# Reshaping a minibinder against serine acetyltransferase

The binder in this tutorial covers a mostly helical surface of serine acetyltransferase from Bacillota. Leucine, valine and aromatic side chains form a hydrophobic patch there, bordered by several arginines. The binder, 93 residues long, meets it with its second and third helices and the loop between them.

Target sequence: MSVRQQIIDYSKGDHLGLFWRLFAWRSRTASRRLRAVQTFFLNRSARRHGGYIGKDAAFAGRPMLPHGLHGIYISRYARIGADCCIYQNVTIGEVDRAAPQIRDHCLIGAGAVLVGGITVGDYAKIGAGAVVCFDVPAHATVVAQQPRVIVREEEP

Starting binder sequence: QHLHQEFFEEIFRQFAEFLADYADDFADKNGSEDGTEEYRELVAAVAEFFEEFAQMFNNGNPFDPGDMRELLENFPDFLEFLLLLEEEEEEED

Predicted complex (target, then binder):
């Protein structure tokens, strides 16, 4: 990461160095009590950056977060593959302790909501604002439903 | 570099004050029950956390004074969290 990008990220509150270091450290920690301490500071670090990533969420690699954690919520049950890109205001949520299993090279657009024990295949692209509660095939693109335009009529 | 040393020293100073304030509850000569053992394990975990935290910043990682300040600012809430964590681990009949 260039020095210029580091300065921009710092100004925007997008510098996540501490968060990811604590996350990785906790993932390799066995002590129950140490994990509890780590979880407290992980949650406060995420909150400082406007988001939340559940303590047991698993990442095959650090995701690309173009706008840091702003508005992001990721369930502790989520599994996210390598080389994924997750935009701001994305929800990856659980239903009955099951959360999305996202494969490699996925792009998840701003404001998308993925919920439940679904599988999102390699190279899938989830369009901005899409609500996804179903399995997504590899290489598929999911787009949000067109909004309705309701025009009120006046009677003479 | 000296900035994180100052944060480390301040964190330990505040934690030492916390321990002193609760010493009668946890250092009871007559009460070496499971609760006392759990408290000692919790103190050890907190010490290990802050020791490793200091190492993260000594290893040439990108410096962010805001992260250190956040740790210090969250410390009163962290102390309250420790009390809640102790209560959660107690058994009730």
């Amino acid at each position: 990461m260039s020095v210029r990008q580091q300065i921009i990220d710092y100004s925007k509150g997008d510098h996540l160095g501490l968060f990811w270091r604590l996350f990785a450290w906790r993932s390799r920690t066995a002590s129950r009590r140490l994990r509890a301490v780590q979880t407290f500071f992980l949650n406060r670090s995420a909150r400082r950056h406007g988001g939340y990533i559940g303590k047991d969420a698993a990442f095959a690699g650090r995701p690309m977060l173009p706008h840091g954690l702003h508005g992001i919520y990721i369930s502790r049950y989520a599994r996210i593959g390598a080389d994924c890109c997750i935009y701001q205001n994305v929800t990856i949520g659980e239903v009955d302790r099951a959360a999305p299993q996202i494969r490699d090279h996925c792009l998840i657009g701003a404001g998308a909501v993925l919920v439940g024990g679904i599988t999102v295949g390699d190279y899938a692209k989830i369009g901005a604002g899409a609500v996804v509660c179903f399995d997504v095939p590899a290489h598929a693109t999911v787009v949000a439903q067109q909004p309705r335009v309701i025009v009120r009529e006046e009677e003479p | 570099q000296h900035l994180h040393q100052e944060f480390f020293e301040e964190i330990f100073r505040q934690f030492a004050e916390f321990l002193a304030d609760y010493a009668d509850d946890f250092a009871d000569k007559n009460g070496s029950e499971d609760g006392t053992e759990e408290y000692r394990e919790l103190v050890a975990a907190v010490a290990e956390f802050f020791e490793e935290f200091a190492q993260m910043f000594n290893n040439g990682n990108p410096f962010d004074p805001g992260d250190m300040r956040e740790l210090l600012e969250n410390f009163p809430d962290f102390l309250e969290f420790l009390l809640l964590l102790e209560e959660e681990e107690e058994e009730e009949d």

Every structure and outcome here reflects how a computer model sees the interface, and none comes from a laboratory measurement. Each round applies substitutions to the parent sequence, meaning the best design so far.

At the start, binder F49, F50, L71 and F78 gather around target F41, while acidic binder residues pair with target R33, R44 and R48.

## Round 1: P62->D + D64->T

Swapping in P62->D + D64->T is predicted to leave binding about as strong as before. Binder D64 hydrogen-bonds to target H15, whereas T64 rests against target Y10 and H15. Binder position 62, previously without a lasting contact, now bonds to that histidine through its backbone, and binder N61 stops leaning on target R21. The gains and losses may cancel, and the parent sequence is unchanged.

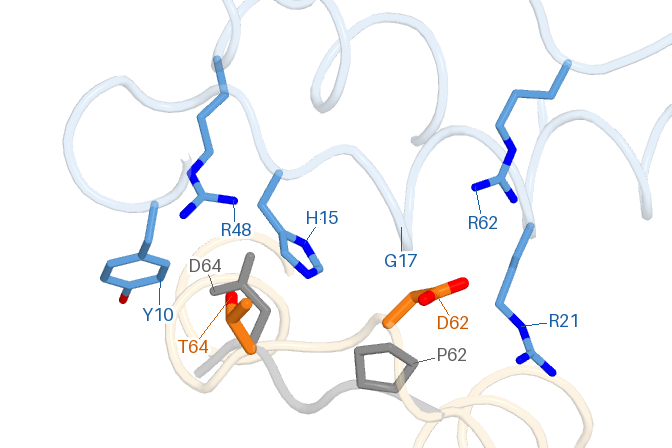
P62->D + D64->T near target Y10, H15 and R21, with old side chains in gray, new ones in orange and target residues in blue. Each close-up shows one of several predicted models, with close polar atoms joined by dashes; the discussion ignores those that don't recur across predictions.

## Round 2: E70->I + N74->K

When E70->I + N74->K is introduced, predicted binding declines sharply. In the parent sequence, E70 forms a salt bridge with target R48 and a hydrogen bond to the backbone of target S45, while binder N74 hydrogen-bonds to target R44. The variant cannot be placed reliably, so its contacts are unknown. Removing an acid and adding a lysine beside two arginines is plausibly unfavorable, and the pair is dropped.

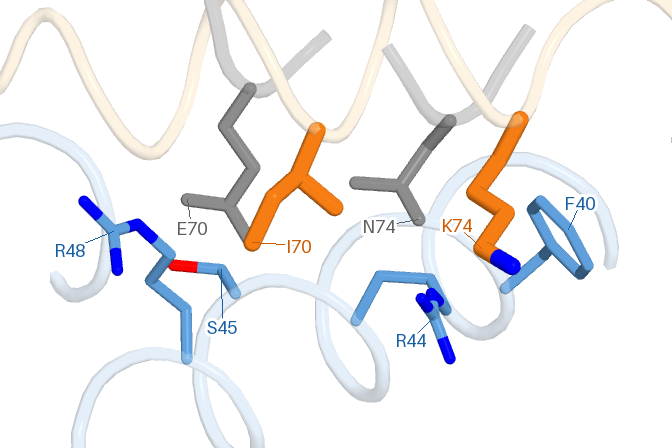
E70->I + N74->K beside target R44, S45 and R48.

## Round 3: F50->L + F81->W + E89->R

Judged against the parent sequence, F50->L + F81->W + E89->R confers diminished predicted binding. The smaller L50 loses the contact with target F41, while W81 keeps target A36 and F40 and adds V37. Binder E89 only grazes target R32, but R89 brings a positive charge near target R33. Lost packing and repulsion may outweigh the gains, which include a salt bridge from binder E73 to target R48. Nothing is kept.

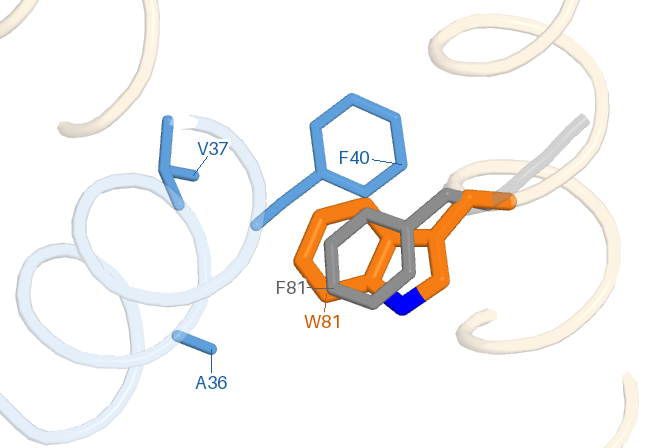
F81->W with target A36, V37 and F40.

## Round 4: M56->Y + D77->W

Swapping in M56->Y + D77->W is expected to make a weaker binder. Binder M56 lies against target L22 and W25; the tyrosine instead meets target G17, L18 and R21, hydrogen-bonding to the L18 backbone. W77 gives up the aspartate's salt bridge to target R44 and finds no stable partner. The binder also shifts, separating its F50 from target F41. Either substitution could be responsible, and both are discarded.

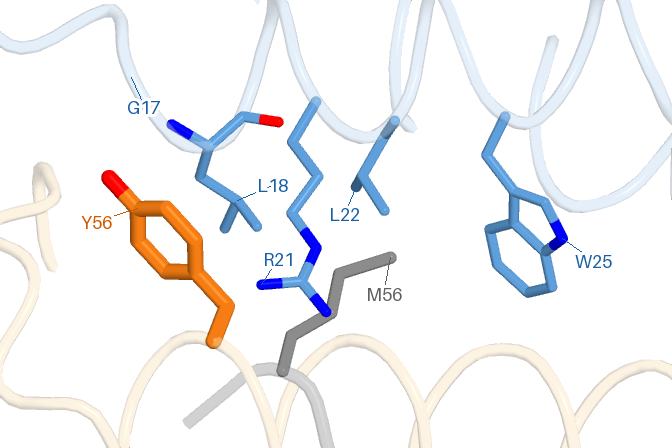
M56->Y among target G17, L18, R21, L22 and W25.

## Round 5: A45->L + V46->L + E70->R

When A45->L + V46->L + E70->R enters the parent sequence, modelled binding falls steeply. No dependable arrangement of the complex emerges. Binder A45 and V46 lie by target R33 and V37 respectively, where leucines might crowd the interface. R70 replaces a salt-bridge partner of target R48 with a like charge, which could repel it. The set is rejected.

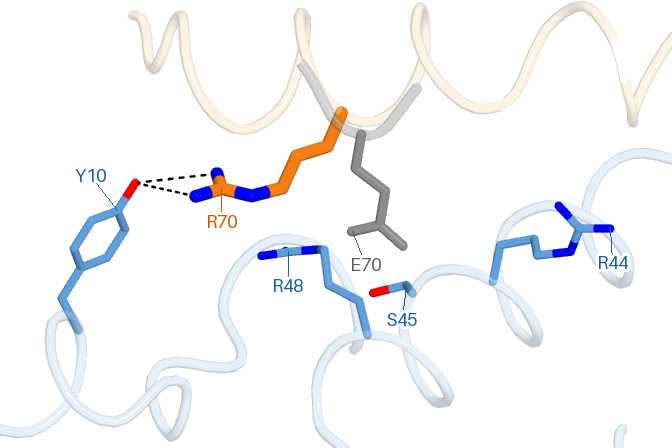
E70->R near target Y10, R44, S45 and R48.

## Round 6: V46->L + N61->E + L72->A

Compared with the parent sequence, V46->L + N61->E + L72->A gives much poorer predicted binding. Beforehand, binder N61 hydrogen-bonds to target R21, binder V46 brushes target V37, and binder L72 has no consistent target contact. Glutamate would seem to suit an arginine neighbor, and the variant's placement is too uncertain to inspect, so the contacts do not explain the loss. The parent sequence stands.

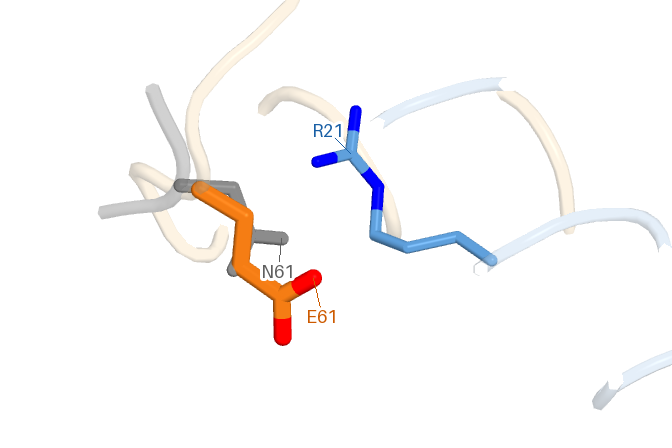
N61->E beside target R21.

## Round 7: A45->F + D64->E + F81->V

Swapping in A45->F + D64->E + F81->V is predicted to leave a far weaker binder, with no well-defined position on the target. Phenylalanine may be too bulky where alanine meets target R33, and valine may be too short to cover target A36 and F40. Lengthening binder D64 could also disturb its hydrogen bond to target H15. These effects cannot be separated, and none of the substitutions is retained.

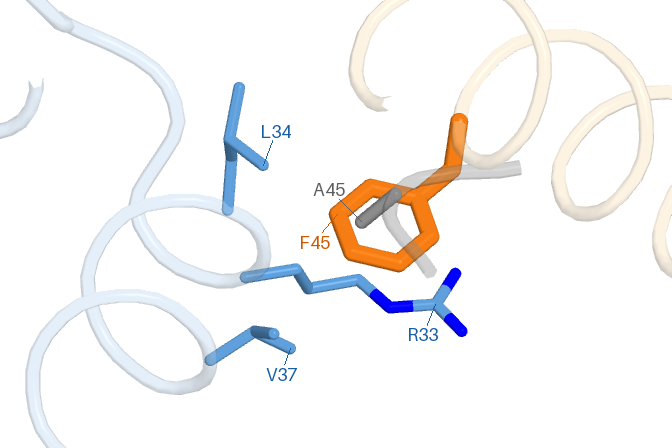
A45->F next to target R33, L34 and V37.

## Round 8: G66->D + E89->I

When G66->D + E89->I is introduced, computed binding declines. Binder G66 hardly reaches target Y10 and R48, whereas D66 forms a salt bridge with that arginine. Binder E73 does too, but binder R69 now sits near the same positive charge. I89 loses a marginal contact with target R32. The cause is unclear, though added salt bridges evidently do not guarantee a gain. The pair is set aside.

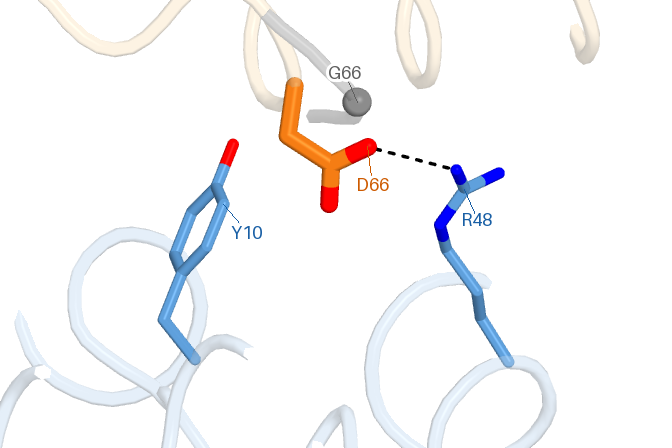
G66->D with target Y10 and R48.

## Round 9: F49->L + D64->K + L85->F

Judged against the parent sequence, F49->L + D64->K + L85->F greatly diminishes predicted binding, and no trustworthy complex results. Binder F49 nestles among target L22, W25, L34, V37, Q38 and F41, a pocket that leucine probably fills less well. However, K64 also reverses a charge beside target H15, and F85 adds bulk at target A36, so the blame may be shared. All three are dropped.

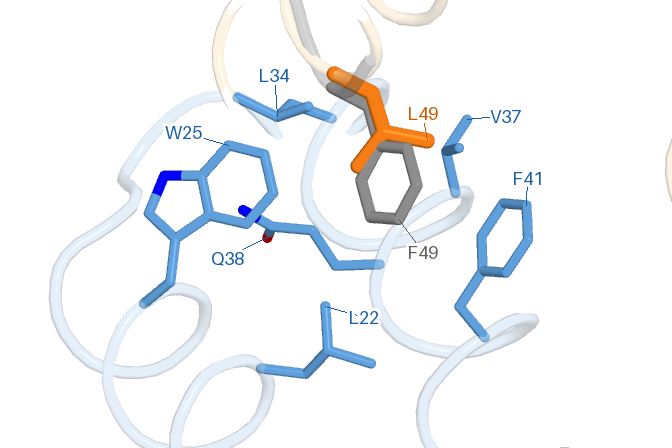
F49->L amid target L22, W25, L34, V37, Q38 and F41.

## Round 10: R69->Q + E70->D

Swapping in R69->Q + E70->D is predicted to make a stronger binder. Position 69 has no persistent target contact before or after. The shorter D70 still lies against target R48 but loses the salt bridge and the bond to target S45. Elsewhere, binder D64 pairs with target R48, binder P65 meets target Y10, and binder N74 gains a hydrogen bond to target R47.

Removing a positive charge near these arginines may help, as may the rearranged contacts. Both substitutions join the parent sequence.

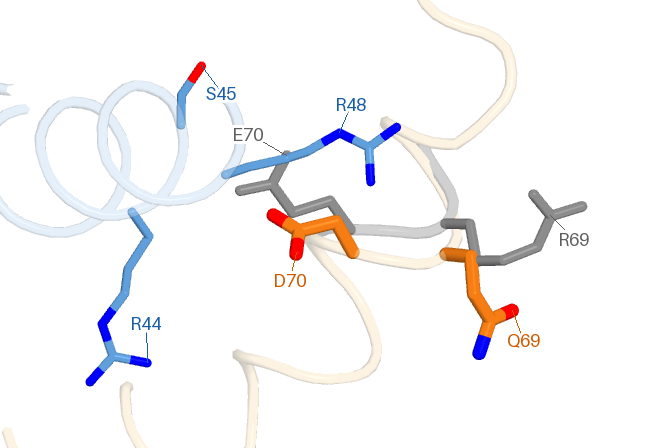
R69->Q + E70->D near target R44, S45 and R48.

## Round 11: N74->L + D93->Q

When N74->L + D93->Q is introduced into the new parent sequence, predicted binding drops heavily. Binder N74 hydrogen-bonds to target R44 and R47; leucine's side chain cannot, and it only skims target F41. The binder's terminal D93 touches target Y52, Y73 and S75 and bonds to the backbone of target R76, while Q93 holds no lasting contact. The binder shifts, and its D64 and D67 lose their salt bridges to target R48. Neither substitution is kept.

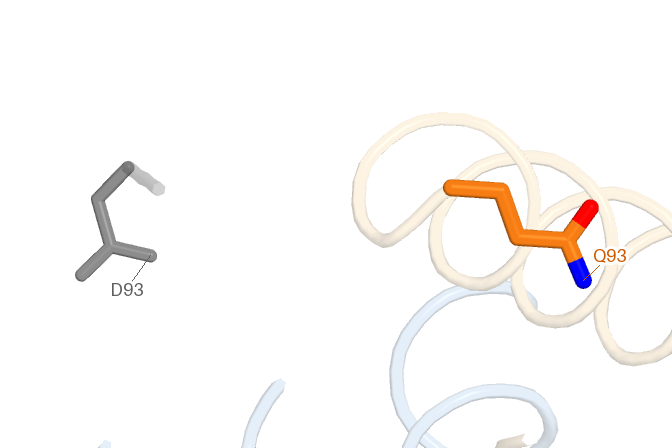
D93->Q, with the old binder overlaid on the new pose and no target residue near enough to draw.

## Round 12: A45->S + F50->W

Relative to the parent sequence, A45->S + F50->W confers much weaker modelled binding. Binder A45 fits against target R33 and L34, and binder F50 against target F41. The variant has no reliable placement, but serine's polarity or tryptophan's bulk could upset this packing. The pair is discarded.

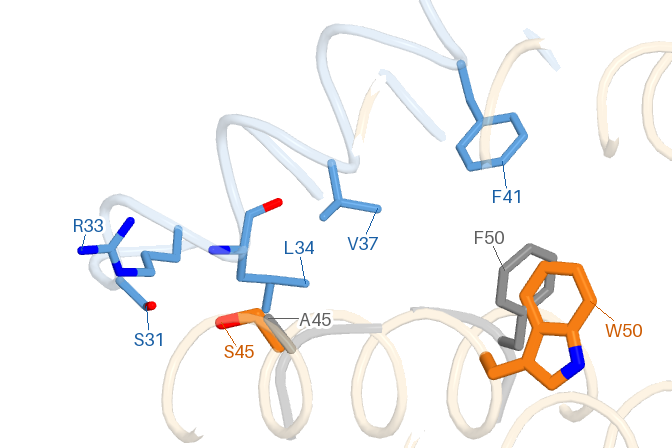
A45->S + F50->W with target R33, L34, V37 and F41.

## Round 13: E41->D + L42->T + D64->T

Swapping in E41->D + L42->T + D64->T is expected to strengthen binding. Binder position 41 stays at the fringe of target R33, but T42 hydrogen-bonds to that arginine, which leucine scarcely reached. T64 trades a salt bridge with target R48 for packing against target Y10 and H15. Binder F49, F53 and P62 gain contacts with target L34, L22 and L18 respectively, while binder M56 leaves target W25.

D64->T also appears in the neutral first round, so any benefit from it may depend on its companions. All three substitutions are carried forward.

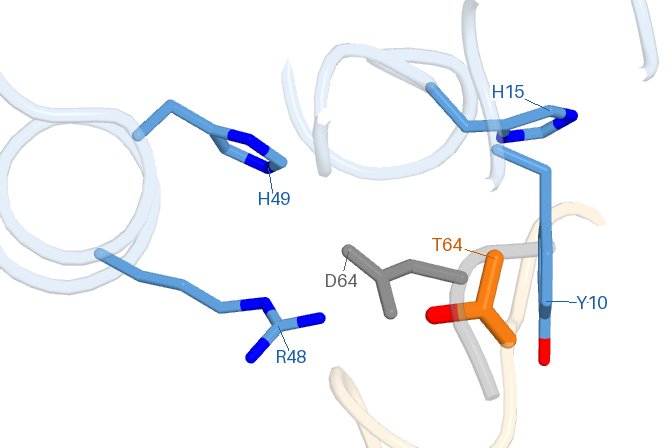
D64->T among target Y10, H15, R48 and H49.

## Round 14: E73->G + N74->L

When E73->G + N74->L is introduced, computed binding declines severely. Binder E73 has no steady partner, and G73 adds a backbone hydrogen bond to target R48. L74, however, loses the bond to target R44 and only brushes target L18 and F41 as the binder shifts. That loss may matter, and glycine may also loosen the third helix. The parent sequence is retained.

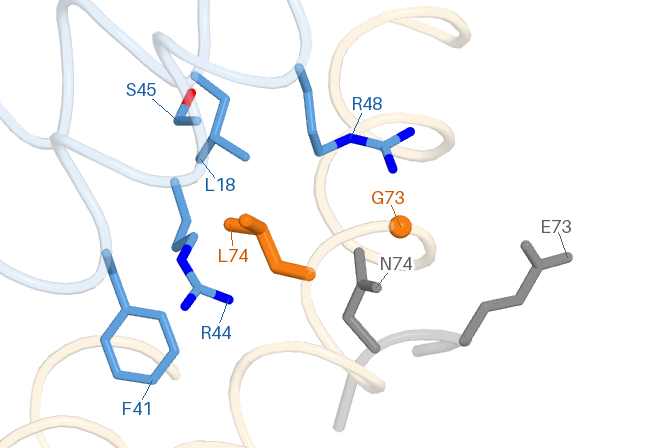
E73->G + N74->L near target L18, F41, R44 and R48, with the old binder overlaid on the new pose.

## Round 15: E52->Q + E73->G

Judged against the parent sequence, E52->Q + E73->G confers far weaker predicted binding. Q52 keeps the contact with target W25 and adds a hydrogen bond to it, and binder D70 gains a salt bridge to target R48. Binder P62 loses target G17 and L18. These changes hardly explain so large a decline; a less stable helix or the removal of two negative charges facing a basic surface might. Both substitutions are rejected.

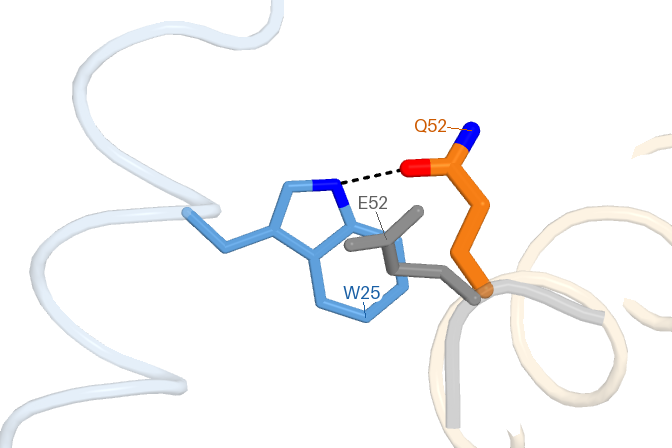
E52->Q beside target W25.

## Round 16: E52->Q + N74->L

Swapping in E52->Q + N74->L is predicted to leave a much weaker binder. Q52 stays against target W25, while L74 exchanges the hydrogen bond to target R44 for contact with target F41. The binder shifts, as in every variant carrying L74, which suggests that asparagine helps hold it in place. N74->L is never tested alone, so this remains an inference. The pair is dropped.

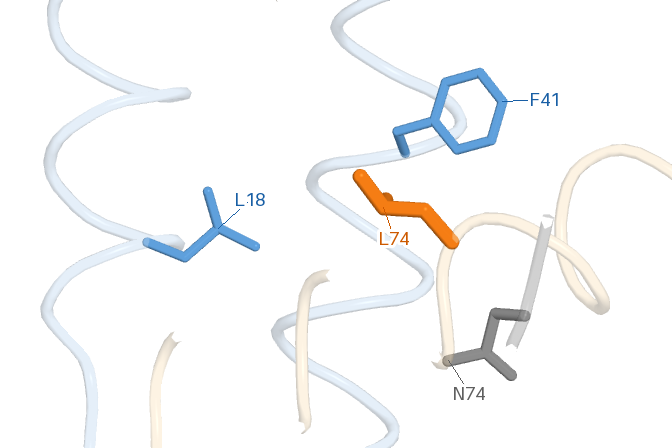
N74->L near target L18 and F41, with the old binder overlaid on the new pose.

## The resulting design

The best design comes from round 13 and carries E41->D + L42->T + D64->T + R69->Q + E70->D. Its predicted binding is far better than that of the starting design, and its interface is modelled with confidence.

Final binder sequence: QHLHQEFFEEIFRQFAEFLADYADDFADKNGSEDGTEEYRDTVAAVAEFFEEFAQMFNNGNPFTPGDMQDLLENFPDFLEFLLLLEEEEEEED

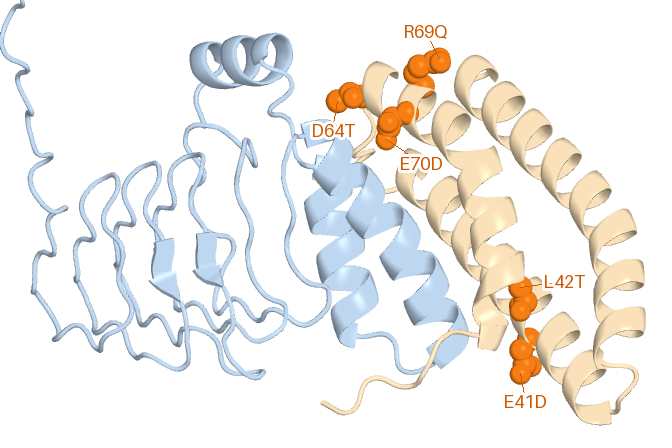
The whole final complex, with the target in pale blue, the binder in pale orange and side chains that differ from the start as orange spheres.

## What this target wants from a binder

The predictions favor keeping the hydrophobic center intact. Binder F49 fills the pocket between target L22, W25, V37 and F41, with binder F50, L71 and F78 also against target F41. Binder F81 and L85 cover target A36, and a small alanine at binder position 45 fits by target R33 and L34. Every set that alters position 45, 49, 50 or 81 fares worse, although none isolates a single substitution.

Around that center, the predictions favor polar and acidic partners for the arginines: binder T42 for target R33, binder N74 and D77 for target R44, binder D67 and D70 for target R48, and binder E92 and D93 for target R97. The favored design also has threonine at position 64, against target Y10 and H15, and neutral glutamine at 69.

The predictions argue against adding positive charge near these arginines, putting hydrophobic residues at binder positions 70, 74 or 77, and placing glycine at 73. They favor a new hydrogen bond or salt bridge only when the rest of the interface accommodates it.